Interviewer: What is the starting design, and how does it sit?
The target, antitoxin Xre/MbcA/ParS-like toxin-binding domain-containing protein from Pseudomonadota: MKRGQLICHCFLREALRAIRAAADQCGDLDRALFWYRNEPLPPFGYKTAEQLVSDGRTDDLLRYIASLETGAAG
The starting nanobody: QVQLQESGGGLVQPGGSLRLSCAASGDISRYSAMGWYRQSPGKQRELVATINSQGVTSHVYSVKGRFTISRENAKNAWYLQMNSLKPEDTGVYYCHAMRGLREDSWGQGTQVTVSS

This is the structural model for those sequences.
Amino acid sequence: MKRGQLICHCFLREALRAIRAAADQCGDLDRALFWYRNEPLPPFGYKTAEQLVSDGRTDDLLRYIASLETGAAG
Amino acid sequence: QVQLQESGGGLVQPGGSLRLSCAASGDISRYSAMGWYRQSPGKQRELVATINSQGVTSHVYSVKGRFTISRENAKNAWYLQMNSLKPEDTGVYYCHAMRGLREDSWGQGTQVTVSS
């Protein structure tokens, strides 16, 4: 089964990269998952991290996550 | 500092309805995403539904069509309408709100018991 799973496998690996980066920033996997799916990101037109990964913008997202070195709003 | 307070829990028969409310001591417009979790005895806490500042909602499969999350900025609160309740919905329900990756708040929980 490739159609949906191909899309899911590609986005799954990219999603895991982004979620791991967010979890490294906050120290909590559950919080990173909630953020990934729900946090609207102003620099990206209020798209969520999940939407950015779906749009093929994982590298842009990872750069943004790296910029969150303090407790400032993301 | 910002406090979240759940209300509306209780005991209800299967098929019944409850409406949970989460009130914030501060302005909820500061939160970018919020939601409801639940925890049954002996199980891990699980996400139930979310709503973000853009109005996008999400519900887990087991409650889709039965539960509806909403927010009301004028009342500084968000809600979980729970219809067609099942015994499997029994648990402690927690409201949760996030302002960025490092800042969140949790309520203390409200018990929902669905029993015949």

Designer: Every structure and binding effect here is predicted, not measured. Numbering runs sequentially along each chain, without an antibody scheme. The binder's Ala33, Tyr37, Thr50, His96 and Met98 gather around target Phe34. CDR1 and CDR2 reach target Asn38, Glu39 and Pro40, while CDR3 meets target Gln25, Arg31 and Trp35. This is our first baseline.

Interviewer: What does p.Ser32Gly/p.Gly100Pro do?

Designer: It brings a large predicted loss. Glycine lacks the hydroxyl of Ser32, which hydrogen-bonds to target Glu39, and proline may constrain CDR3. No reliable pose emerges to check either idea.

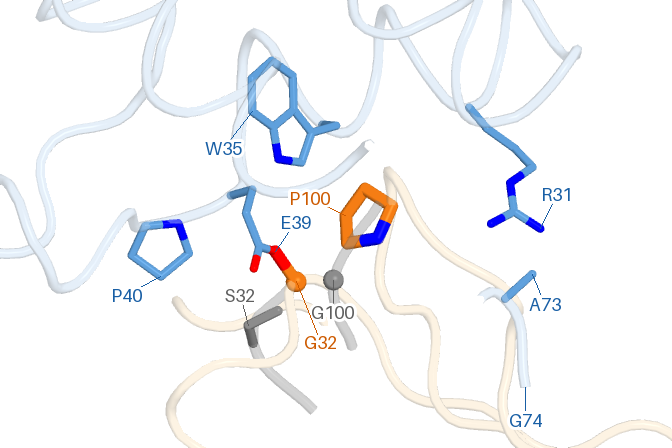
Mutations p.Ser32Gly/p.Gly100Pro near target Trp35, Glu39 and Pro40, with old side chains gray, new ones orange and target residues blue. Throughout, dashed lines are the polar contacts of just the one model drawn; the text follows the consensus of the predictions, so the two can differ.

Interviewer: And p.Gly35Leu/p.Thr50Phe?

Designer: Predicted affinity decreases sharply, and the placement is uncertain. Both binder positions border target Phe34, so added bulk may crowd it. Phenylalanine also cannot keep Thr50's hydrogen bond to target Asn38.

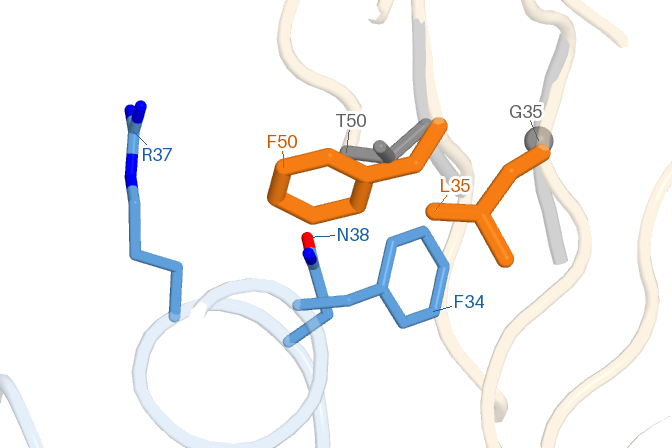
Mutations p.Gly35Leu/p.Thr50Phe laid onto the earlier pose, with target Phe34 and Asn38.

Interviewer: How about p.Ala33Ser/p.Gln54Arg?

Designer: The pair is predicted to be deleterious. Binder position 33 still touches target Phe34 and Asn38, and position 54 still meets target Pro40 and Tyr46, so the contacts don't explain it.

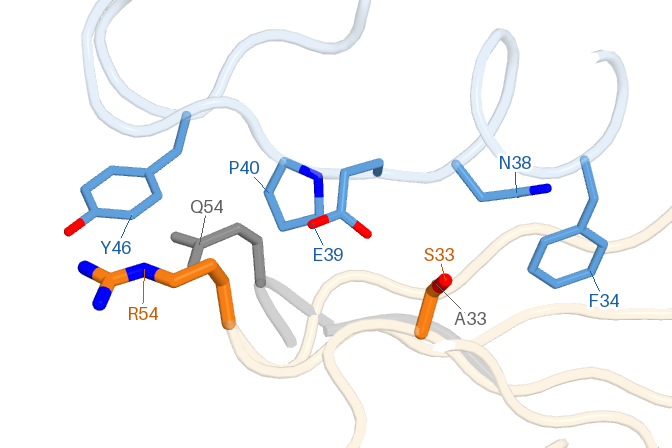
Mutations p.Ala33Ser/p.Gln54Arg with target Phe34, Asn38, Pro40 and Tyr46.

Interviewer: What comes of p.Arg99Met/p.Leu101Tyr?

Designer: A much poorer predicted binder. Leu101 nestles among target Ala22, Gln25, Cys26 and Trp35. Tyrosine hydrogen-bonds to that Gln25 and reaches target Leu68 but loses Ala22, perhaps fitting less deeply. Neither residue at binder position 99 makes lasting contact.

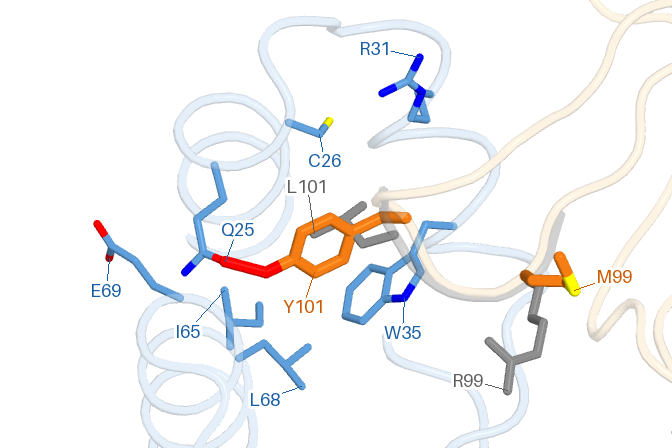
Mutations p.Arg99Met/p.Leu101Tyr with target Gln25, Cys26, Trp35 and Leu68.

Interviewer: Where does p.Ser32Ile/p.Arg102Ser lead?

Designer: To a large predicted loss, without a dependable pose. Isoleucine cannot hydrogen-bond to target Glu39, and serine may be too short to replace Arg102's bonds to target Gln25.

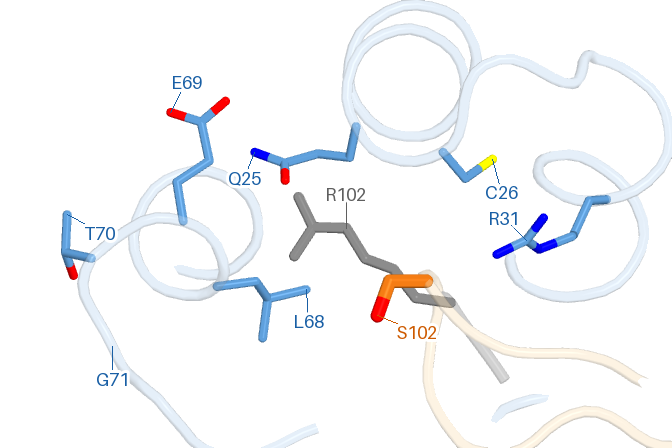
Mutation p.Arg102Ser with target Gln25, Cys26 and Leu68.

Interviewer: And p.Gln54Tyr/p.Met98Val?

Designer: This is predicted to be very harmful, leaving the binding mode unresolved. Met98 lies against target Arg31, Phe34 and Trp35, which valine may struggle to reach. Tyrosine's bulk beside target Pro40 could also matter.

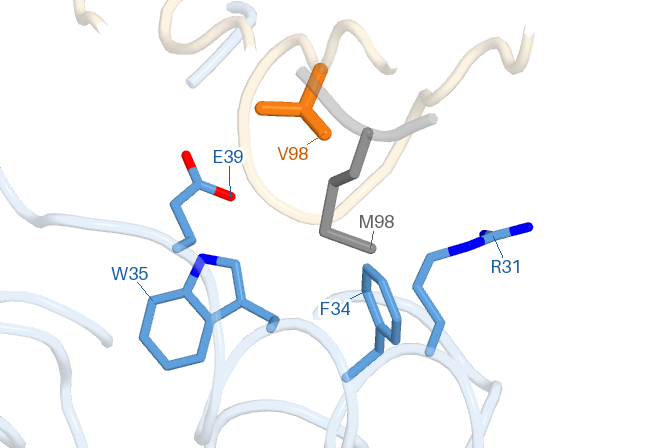
Mutation p.Met98Val with target Arg31, Phe34 and Trp35.

Interviewer: What about p.Met98Leu/p.Gly100Asp?

Designer: Predicted affinity increases, and both mutations enter the baseline. Leu98 keeps methionine's three partners, perhaps filling the space with less flexibility. Asp100 grazes target Arg31, whose charge may suit it. Binder Asp104 gains contact with that arginine, while Arg102 loses its bond to the target Gln25 backbone.

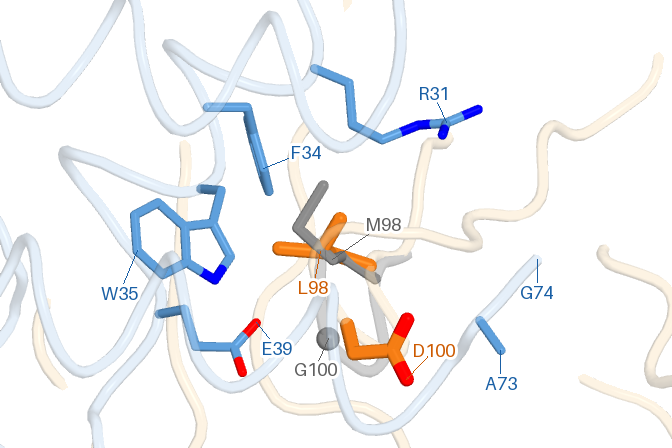
Mutations p.Met98Leu/p.Gly100Asp with target Arg31, Phe34, Trp35 and Glu39.

Interviewer: How does p.Asn52Thr/p.Leu98Ala compare?

Designer: It is a far poorer predicted binder. Ala98 gives up leucine's close contacts and only skims target Phe34 and Glu39, probably leaving a gap. Thr52 still touches target Pro40 but loses the hydrogen bond to the target Asn38 backbone.

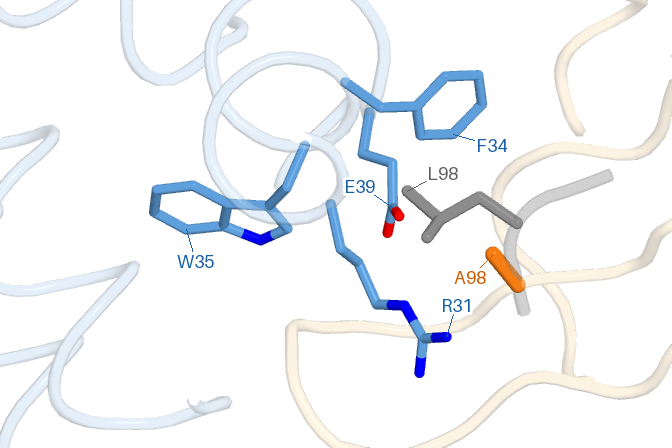
Mutation p.Leu98Ala with target Arg31, Phe34 and Trp35.

Interviewer: What happens with p.Thr50Trp/p.Arg99His/p.Arg102Phe?

Designer: A large predicted loss, with no trustworthy placement. Tryptophan may overcrowd target Phe34, and phenylalanine cannot keep Arg102's side-chain bond to target Gln25. Arg99 only brushes target Glu39. The three effects can't be separated.

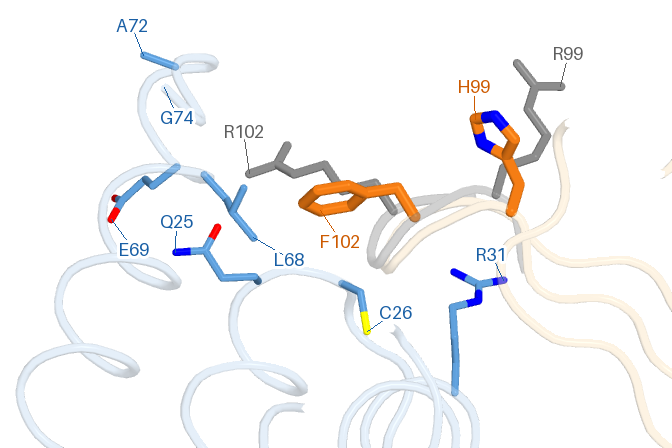
Mutations p.Arg99His/p.Arg102Phe with target Gln25, Cys26, Arg31 and Leu68.

Interviewer: And p.Ser32Val/p.Asp104Trp?

Designer: They are predicted to be strongly deleterious. Val32 still touches target Glu39 and Trp104 touches target Arg31, but the hydrogen bond and salt bridge vanish. Nonpolar contact seems a poor substitute beside these charges.

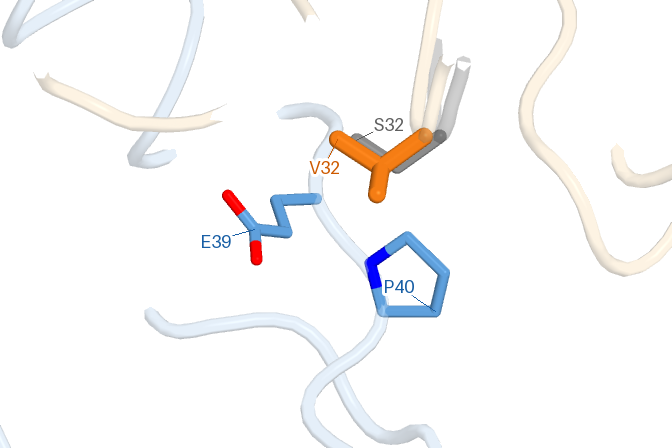
Mutation p.Ser32Val with target Glu39 and Pro40.

Interviewer: What does p.Ser53Phe/p.Leu101Tyr give?

Designer: Predicted affinity decreases steeply, and the pose is doubtful. Ser53 hardly meets target Pro40, so the ring's effect there is unclear. Tyrosine again may be too big for Leu101's niche.

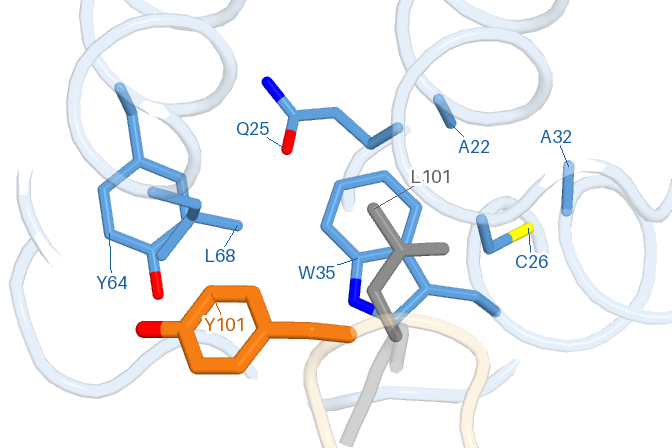
Mutation p.Leu101Tyr laid onto the earlier pose, with target Ala22, Cys26 and Trp35.

Interviewer: How does p.Thr50Glu/p.Gln54Tyr/p.Asp104Arg fare?

Designer: It is predicted to be very harmful. The binder shifts: Glu50 takes over the salt bridge to target Arg31, Arg104 moves to target Cys26, and Tyr54 keeps only target Pro40. Binder Ala33 loses target Phe34 and Asn38, and Ser32 loses its hydrogen bond. The new contacts apparently don't compensate.

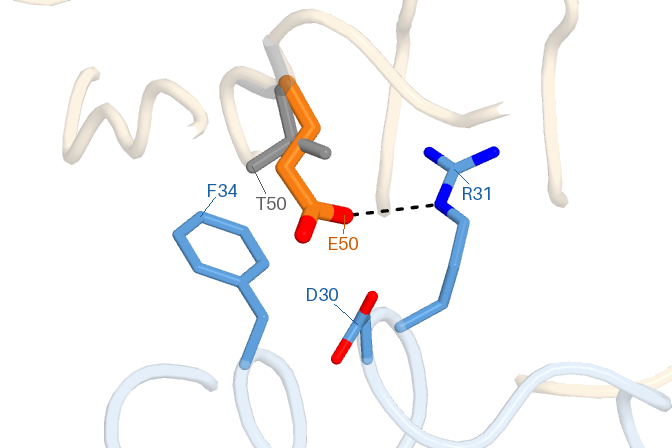
Mutation p.Thr50Glu, with the old binder laid onto the new pose, beside target Arg31 and Phe34.

Interviewer: And p.Thr50Ile/p.Leu101Ile?

Designer: A much poorer predicted binder, with no settled pose. Ile50 adds bulk and cannot hydrogen-bond to target Asn38. Ile101 branches nearer the backbone than leucine, which may spoil the fit against target Trp35.

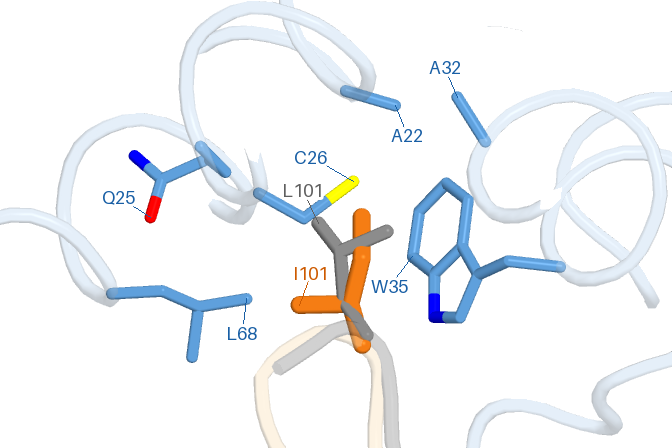
Mutation p.Leu101Ile with target Ala22, Cys26 and Trp35.

Interviewer: What about p.Gly35Asn/p.Asp100Glu/p.Arg102Ser?

Designer: The predicted loss is large, and any explanation tentative without a credible pose. Asn35 may crowd target Phe34, Glu100 lengthens an acid near target Glu39, and Ser102 may fall short of target Gln25.

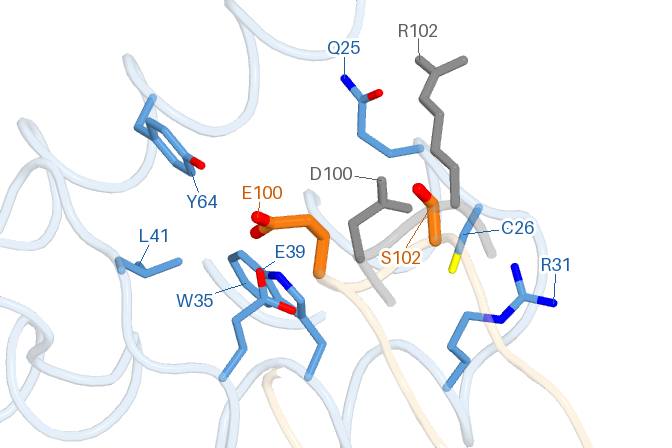
Mutations p.Asp100Glu/p.Arg102Ser laid onto the earlier pose, with target Gln25, Arg31 and Glu39.

Interviewer: How does p.Thr50Ser/p.Gln54Leu do?

Designer: It is predicted to be beneficial and becomes the baseline. Ser50 keeps contact with target Phe34 and the hydrogen bond to target Asn38, with one methyl fewer. Leu54 loses target Tyr46 but offers target Pro40 a nonpolar partner. Either could help, even though binder Asp104 now sits near the like-charged target Asp28.

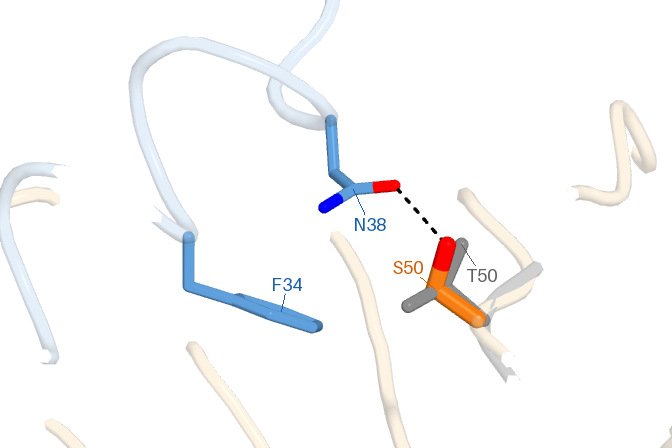
Mutation p.Thr50Ser with target Phe34 and Asn38.

Interviewer: And p.Ser50Ala/p.Asp100Ser?

Designer: The pair is predicted to be neutral, so the baseline stays. Ala50 still touches target Phe34 without bonding to target Asn38, and Ser100 remains peripheral. Unless the effects cancel, small size matters more than that bond, and the charge at binder position 100 is dispensable.

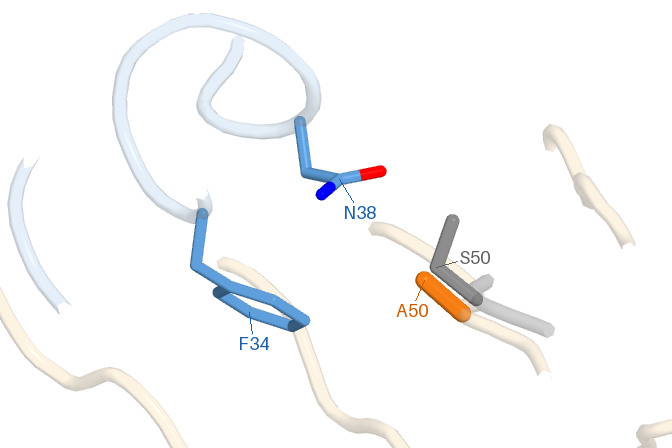
Mutation p.Ser50Ala with target Phe34 and Asn38.

Interviewer: What does p.Arg30Ser/p.Tyr31Phe/p.Arg102Phe bring?

Designer: A predicted gain, and all three carry forward. Phe102 trades arginine's hydrogen bonds for contact with target Gln25, Cys26 and Leu68, plausibly extending the nonpolar patch beside binder Leu101. Binder positions 30 and 31 make no lasting contact, though indirect effects are possible. The earlier loss involving Phe102 may therefore reflect its companion mutations.

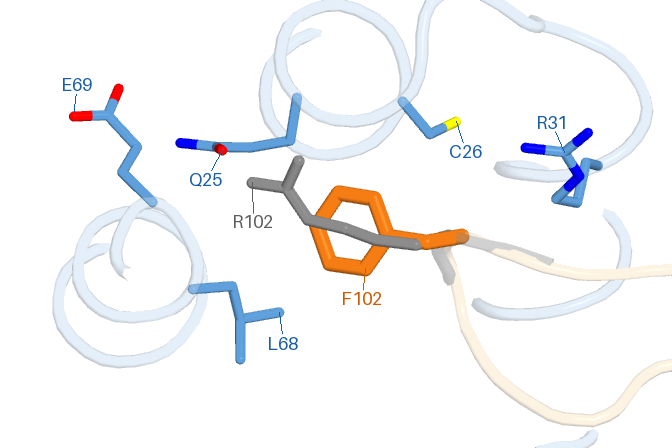
Mutation p.Arg102Phe with target Gln25, Cys26 and Leu68.

Interviewer: Which design comes out best overall?

Designer: That one, a far better predicted binder than the start, with a confidently modelled interface. It carries p.Arg30Ser/p.Tyr31Phe/p.Thr50Ser/p.Gln54Leu/p.Met98Leu/p.Gly100Asp/p.Arg102Phe.
Its sequence: QVQLQESGGGLVQPGGSLRLSCAASGDISSFSAMGWYRQSPGKQRELVASINSLGVTSHVYSVKGRFTISRENAKNAWYLQMNSLKPEDTGVYYCHALRDLFEDSWGQGTQVTVSS

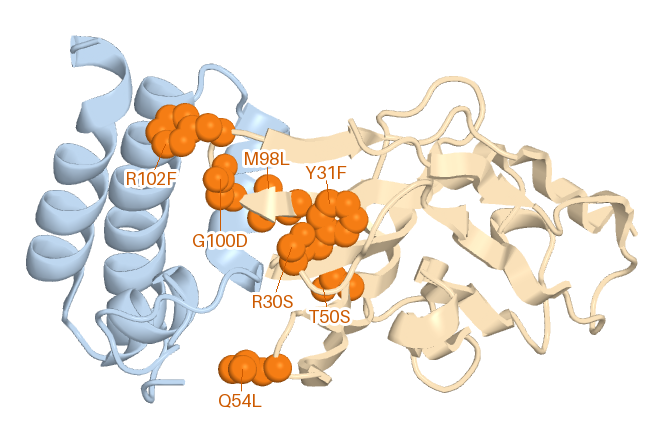
The whole final complex, target pale blue and binder pale orange, with side chains that differ from the start as orange spheres.

Interviewer: So what does this target want from a binder?

Designer: The predictions favor a close nonpolar fit around target Phe34 and Trp35. On the binder, that means leucines at 98 and 101, small residues at 33, 35 and 50, and Tyr37, Leu47 and His96 lining that phenylalanine. Leu54 against target Pro40 and Phe102 against target Cys26 and Leu68 appear to extend the fit.

They also favor keeping three polar links from binder to target: Ser32 to Glu39, Asn52 to the Asn38 backbone, and Asp104 to Arg31. They disfavor enlarging binder position 35, exceeding threonine's size at 50, shortening 98, reshaping 101, or putting serine at 102. Since every round combines mutations, each single-position preference remains an inference.